Substitutions in a nanobody against a DUF7674 family protein

The target is a DUF7674 family protein from Lactococcus taiwanensis, possibly a single domain of it.

Target sequence: MINYDNANYVLINKFPKMREIYLEDEDYYEDLPYLFYESEFTPYIMKLIDTNSITQLKEVFEFIEKLLEMGDERLRTLVGVSVVESLFFENKFMENFEELSKLMGKHTLMEFHQCTDFKNRIENEQKK

Starting nanobody, numbered sequentially rather than by an antibody scheme: EVQLVESGGGLVQAGGSLRLSCVASGITSDLIYMAWYRQPPGNERDWVATIVHDDTDYADSVKGRFTVSRDNAKNTLYLQMNSLEPEDTATYYCWDLVRQIWGQGTLVTVSS

The predicted pose of the binder on its target:
Amino acid sequence: MINYDNANYVLINKFPKMREIYLEDEDYYEDLPYLFYESEFTPYIMKLIDTNSITQLKEVFEFIEKLLEMGDERLRTLVGVSVVESLFFENKFMENFEELSKLMGKHTLMEFHQCTDFKNRIENEQKK
Amino acid sequence: EVQLVESGGGLVQAGGSLRLSCVASGITSDLIYMAWYRQPPGNERDWVATIVHDDTDYADSVKGRFTVSRDNAKNTLYLQMNSLEPEDTATYYCWDLVRQIWGQGTLVTVSS
């Protein structure tokens, strides 16, 4: 079962680099999946973009899609906030979005859609 | 350069129908994730309908009355609007998630 309570576990079982990082400071990350995903997984994705590591990026977006499709509501919120929203506000990520979107499933694309609605709401509030 | 151009808006009586078109130009790949939004006078832009691949979804207020469709051979997104009500009065915008662009909008006015 994939859910919020095992979010760190499913991530480190899938990506050896994430496991290395997690085990170096396990007590720090253990009950803080938002911290682990935002401070370690999202930068890992940005590094793969910087090195044009397409095969690994495909694995990453397949993993993200699985979490969003099969995870519980709390896990979807975690992924949406700590990964998807964080990527959306990275200029280098969005400059490559058309090509990266080819690696994404519909649940991931829907999360990026929600970021657009969020951005529009923030911009409207700033105009007031 | 990529552009989205909406058309088909106008004045229609309540109960009537309109078909909006959104033509994409300057694109190099298919229209994968497209949506319609509308902005009623004096209000914020509201989501209306989404089409992603072959899946569609609709706001509750238009479900059963509006149908979104896409013709990739023509790079065109459509919104068929039936049983129009005065509350449907708005500027309708198409939006392309993948390219992060909006069209200029087309005005629909529904009179009673």

All structures and binding effects described here are computed predictions, not measurements.

1. D30S, in the nanobody's CDR1, is predicted to be harmful relative to the starting design. The substitution removes a negative charge, but neither aspartate nor serine makes a steady contact with the target here. Elsewhere, nanobody L97 gains a contact with target H113, which does not explain the setback. The starting design remains the reference.

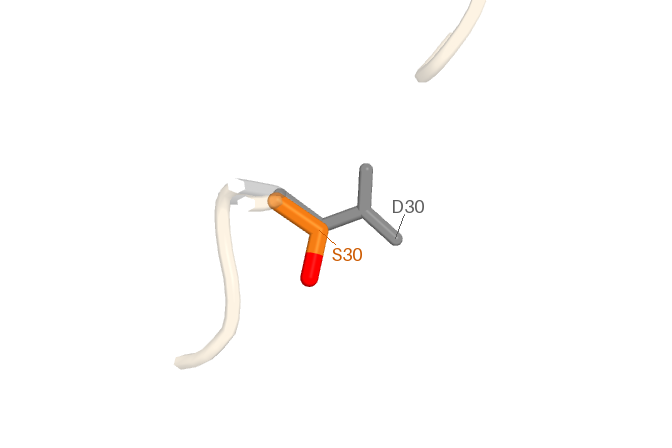
D30S is shown with no target residue near enough to draw; in the close-ups, the old side chain is gray, the new one orange and target residues blue. Each close-up shows one of several predicted models, with close polar atoms joined by dashes; the text goes by what most predictions agree on, which may be fewer bonds.

2. D30S together with H53F, in CDR2, is predicted to be helpful. Nanobody position 30 still has no lasting partner. H53 had none either, whereas F53 rests against target K106 and L109. A nonpolar ring suits both the leucine and the hydrocarbon stem of the lysine. Since D30S alone was unfavorable, the gain most likely comes from the phenylalanine. Both substitutions enter the new reference.

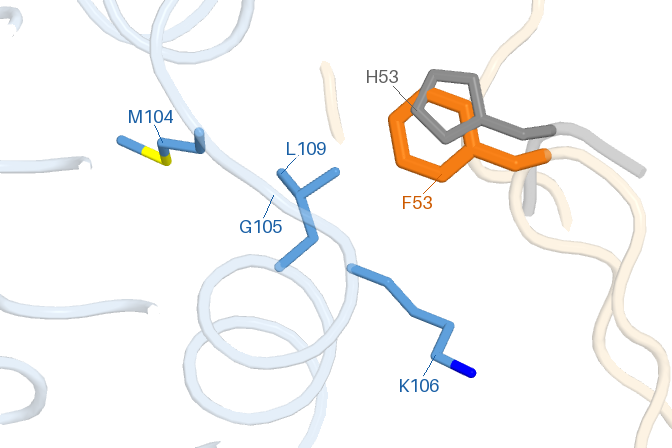
H53F is shown with target M104, G105, K106 and L109.

3. The CDR2 pair T50P and D55Y is expected to hurt badly. In the reference, nanobody T50 only grazes target H113, while D55 lies against target K106 and forms a salt bridge with it. The variant cannot be placed reliably on the target, so its contacts are unknown. Tyrosine cannot supply the lost charge, and proline may distort the strand leading into the loop. Either could be responsible, and neither is kept.

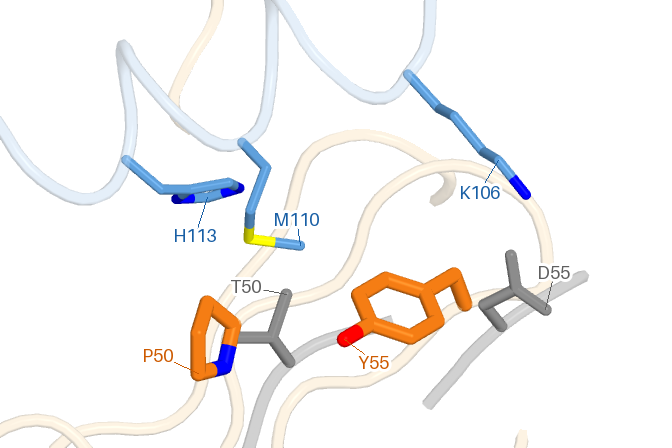
D55Y and T50P are shown with target K106, M110 and H113.

4. L97Y, in CDR3, is predicted to be severely damaging. The nanobody's leucine sits against target F97, L109 and F112, a hydrophobic patch well matched to a branched aliphatic side chain. With tyrosine, no dependable model of the complex emerges. Its longer, rigid ring and polar hydroxyl may fit this patch poorly. The reference keeps L97.

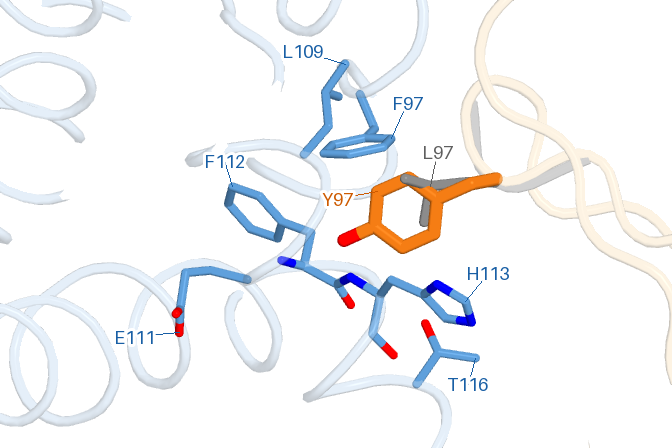
L97Y is shown with the variant laid onto the earlier design's pose, beside target F97, L109, F112, H113 and T116.

5. Combining T50S with D55Y is predicted to be very harmful. Serine is a much gentler replacement than proline for the nanobody threonine that brushes target H113, yet the binding mode is again uncertain. Suspicion therefore falls on the substitution shared with step 3, D55Y, which removes the salt bridge to target K106. This remains an inference, because D55Y is not tested alone and both pairs also remove T50. The reference is unchanged.

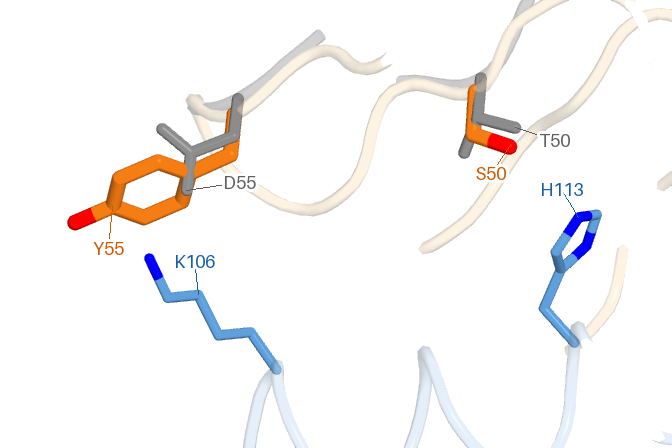
D55Y and T50S are shown with target K106 and H113.

6. Y33H, in CDR1, is expected to hurt a great deal. Nanobody Y33 does two jobs: it lies across target L109, M110 and H113, and it hydrogen bonds to that same histidine. The variant has no trustworthy placement on the target. Histidine is aromatic and can form hydrogen bonds, but it is shorter and more polar, so it probably cannot reproduce the tyrosine's combination of reach and nonpolar surface. Y33 stays.

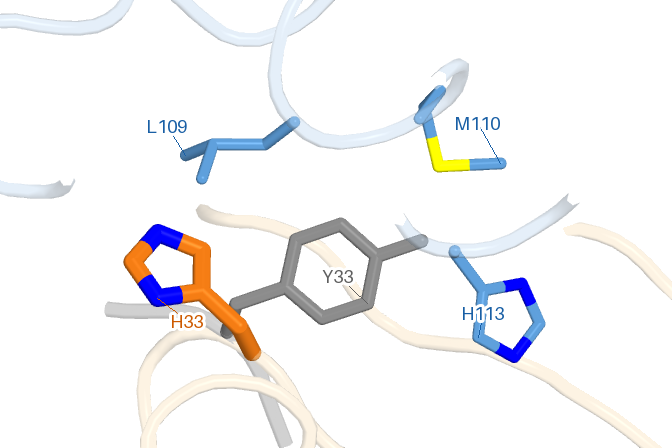
Y33H is shown with target L109, M110 and H113.

7. S29D in CDR1 and D57Y in CDR2 are together predicted to be advantageous. Nanobody S29 had a hydrogen bond to target E98. D29 instead forms a salt bridge with target K102, at the price of bringing its negative charge close to E98. Nanobody D57 had no steady contact, while Y57 hydrogen bonds to target K106 and leans on target M110, a suitable use of a polar tip and a nonpolar ring. The change at 57 looks the cleaner gain, but the step does not separate the two. Both pass into the new reference.

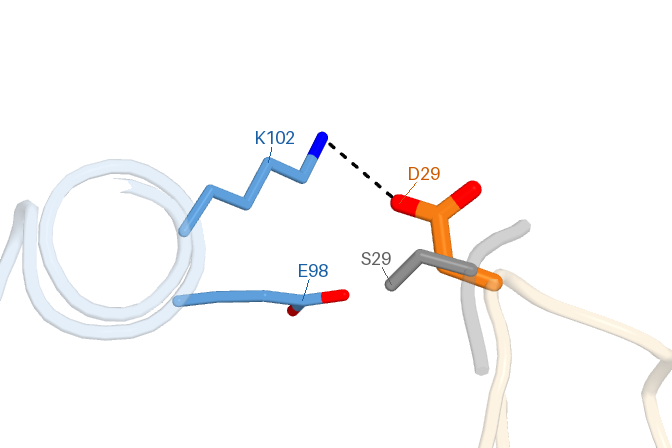
S29D is shown with target E98 and K102.

8. Y33W with D55A is predicted to be highly damaging. The substitutions remove the nanobody tyrosine that engages target L109, M110 and H113, along with the aspartate that pairs with target K106. No reliable arrangement of the two proteins results. Tryptophan is bulkier and lacks the hydroxyl, and alanine has no charge to offer the lysine. The blame cannot be divided between them, and both are dropped.

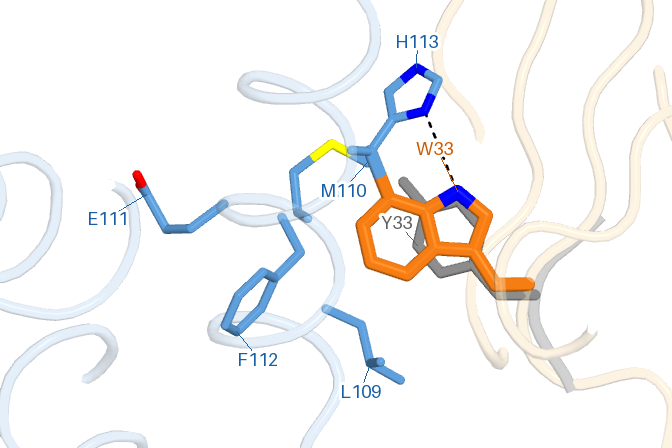
Y33W is shown with target L109, M110, E111, F112 and H113.

9. A35Q, at the end of CDR1, is expected to hurt substantially. The nanobody's alanine makes only slight contact with target H113, and the glutamine variant has no well-defined position on the target. A light contact need not mean there is room to spare. Nanobody Y33, Y37 and W95 already gather around that histidine, and a longer side chain may crowd them. The reference retains A35.

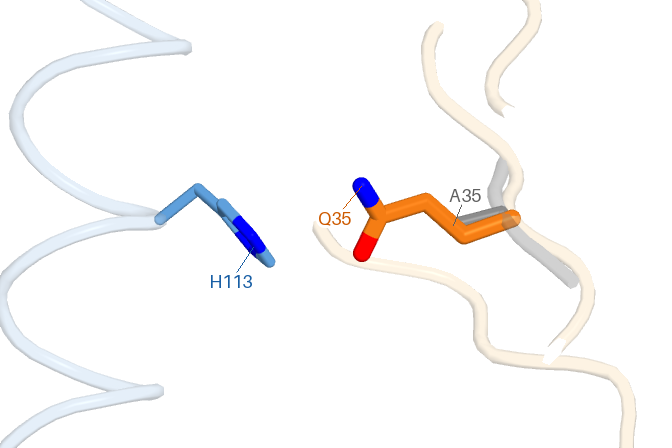
A35Q is shown with target H113.

10. L97M is predicted to be strongly harmful. Methionine preserves the hydrophobic character of the nanobody leucine that meets target F97, L109 and F112, yet the complex can no longer be modelled with confidence. Taken with step 4, this suggests that shape matters as well as hydrophobicity: a longer, unbranched chain may not fill the space as leucine does. The substitution is discarded.

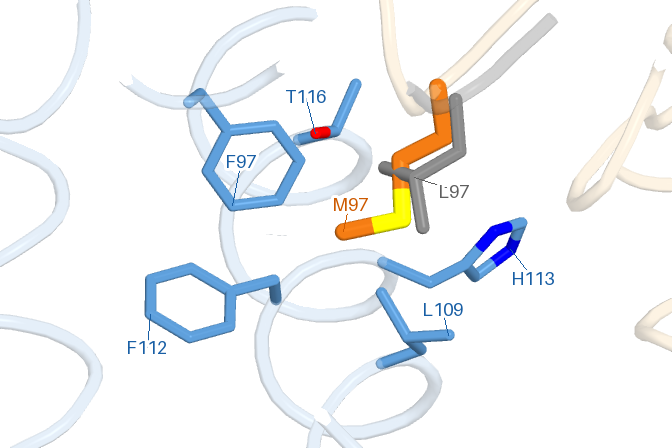
L97M is shown with target F97, L109, F112, H113 and T116.

11. Pairing Y57L with L97Y is predicted to be very damaging. Leucine at nanobody position 57 might still touch target M110, but it cannot make the tyrosine's hydrogen bond to target K106. Position 97 again loses the leucine that fits against target F97, L109 and F112, and the variant's placement is unresolved. L97Y alone was already very unfavorable in step 4, so little can be learned about Y57L. The reference stands.

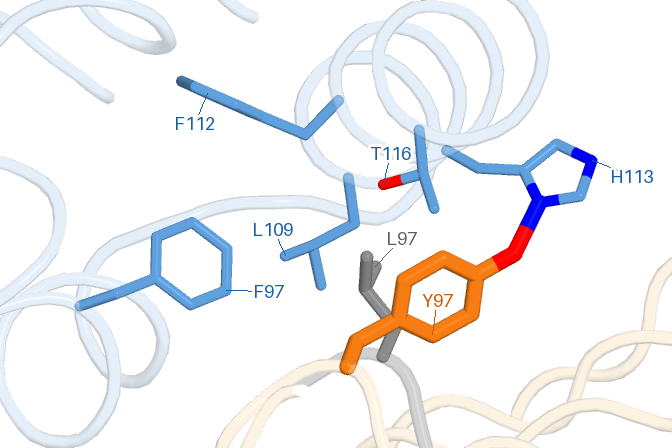
L97Y is shown with target F97, L109, F112, H113 and T116.

12. V52Q in CDR2 with V98K in CDR3 is expected to hurt severely. In the reference, nanobody V52 touches target K106, and nanobody V98 touches target E98 and S101. A lysine near a glutamate might seem attractive, but the variant yields no credible binding geometry. Both substitutions replace a compact nonpolar side chain with a long polar one, which may disrupt close packing. Their separate effects are unknown, and both valines stay.

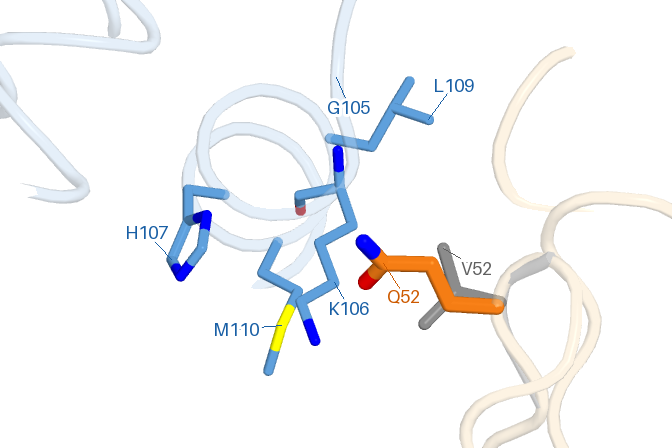
V52Q is shown with the variant laid onto the earlier design's pose, beside target G105, K106, H107, L109 and M110.

13. A35M combined with L97M is predicted to be markedly harmful. Nanobody M35 presses on target H113 and T116, where alanine only skimmed H113. Nanobody M97 keeps target F97 but exchanges L109 and F112 for F88 and T116. The neighbors shift too: nanobody Y33 and Y37 both lose their hydrogen bonds to target H113, and Y33 loses target M110. Y33 now bonds to the backbone of target L109, and Y37 contacts and bonds to target N120. These new interactions apparently do not make up for the old ones, although L97M is unfavorable even alone. Neither substitution is kept.

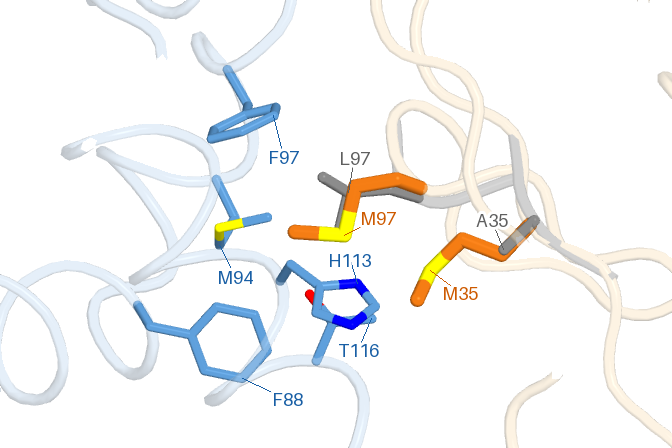
L97M and A35M are shown with the old binder laid onto the new pose, beside target F88, M94, F97, H113 and T116.

14. M34V, in CDR1, is predicted to be helpful. Neither side chain has a steady contact with the target, and this position usually points into a nanobody's core. The one gain is elsewhere, as nanobody R99 now lies against target E98 in addition to forming its salt bridge. Valine may subtly adjust how the loops are supported, but the contacts do not establish a cause. This variant becomes the reference.

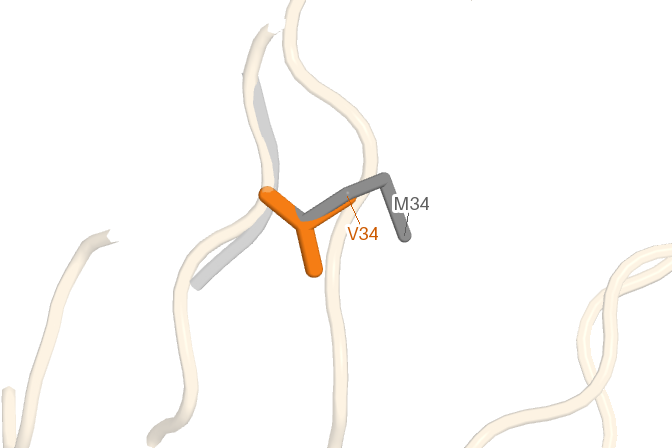
M34V is shown with no target residue near enough to draw.

15. Y33V with R99S, in CDR3, is expected to hurt greatly. Nanobody V33 still reaches target L109, but it loses M110 and both the packing and the hydrogen bond at target H113. Nanobody S99 has no steady contact, giving up the arginine's packing and salt bridge with target E98. Nanobody T50 now touches and hydrogen bonds to target H113, while Y57 loses its bond to target K106. Shortening two engaged side chains plausibly costs more than T50 recovers, though their shares are unknown. The reference is retained.

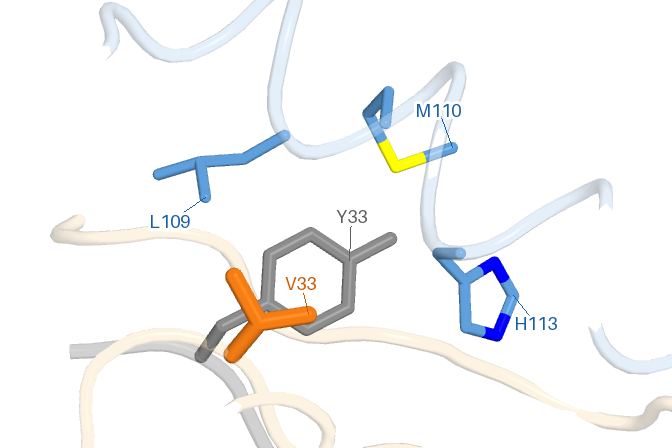
Y33V is shown with target L109, M110 and H113.

16. Y33T together with L97F is predicted to be heavily damaging. Nanobody T33 merely grazes target L109, its hydroxyl apparently too close to the backbone to stand in for the tyrosine's. Nanobody F97 touches target L109 and H113 but loses the leucine's contacts with target F97 and F112. Nanobody V52 gains target L109. However, nanobody Y37 and Y57 lose their hydrogen bonds to target H113 and K106, respectively, and nanobody Q100 leaves target M94. The losses suggest a disturbance across the interface, which cannot be assigned to either substitution alone. Both are dropped.

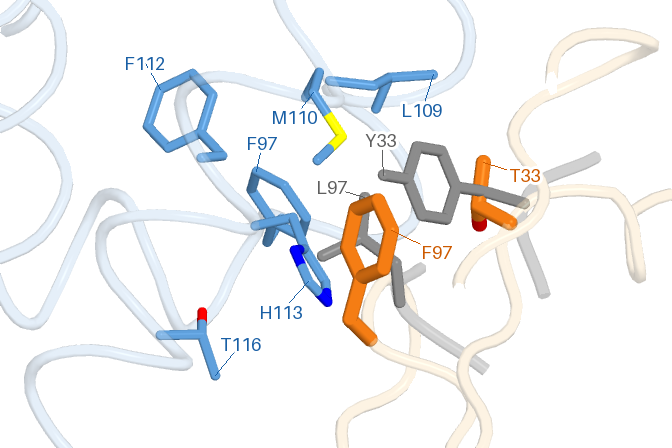
L97F and Y33T are shown with target F97, L109, M110, F112, H113 and T116.

The best design is the reference from step 14, carrying S29D, D30S, M34V, H53F and D57Y. It is predicted to be a large improvement on the starting nanobody, and its interface is modelled with confidence.

Final sequence: EVQLVESGGGLVQAGGSLRLSCVASGITDSLIYVAWYRQPPGNERDWVATIVFDDTYYADSVKGRFTVSRDNAKNTLYLQMNSLEPEDTATYYCWDLVRQIWGQGTLVTVSS

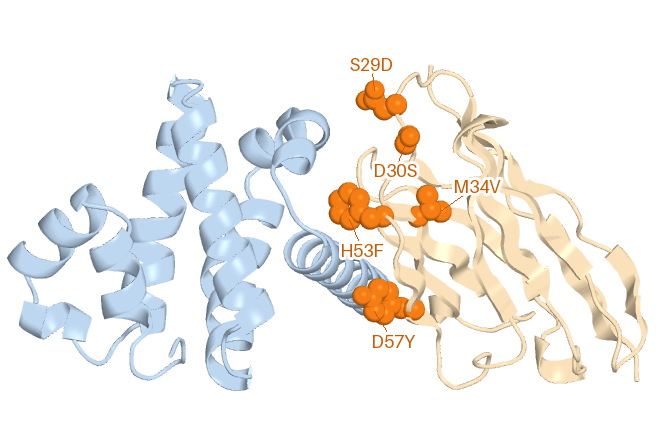
The whole final complex is shown with the target pale blue, the nanobody pale orange and the side chains that differ from the start as orange spheres.

The predictions favor preserving the contacts on the target's mostly helical face around L109 and H113. Nanobody position 33 suits tyrosine, which covers target L109, M110 and H113 and hydrogen bonds to the histidine. Position 97 suits leucine, against target F97, L109 and F112. Nanobody Y37 adds hydrogen bonds to target H113 and D117, while W95 meets target H113 and T116 and Q100 meets target M94, though these three positions are not varied.

Around target K106, the favored arrangement is a compact valine at nanobody position 52, phenylalanine at 53, a negative charge at 55 and tyrosine at 57. The two rings also reach target L109 and M110, respectively. Target E98 is met by nanobody V98 and the positive charge of R99. Support for V52, D55, Y57, V98 and R99 comes only from paired substitutions. Nanobody D29 is less certain still, since the final model retains its proximity to the like charge of target E98 but not its salt bridge with target K102. Valine is favored at nanobody position 34, without direct contact.

The predictions argue against replacing nanobody Y33 or L97, even with similar residues, against enlarging A35, and probably against removing the charges at 55 and 99. They favor leaving that center intact and adding aromatic contacts from CDR2 positions that are not yet engaged.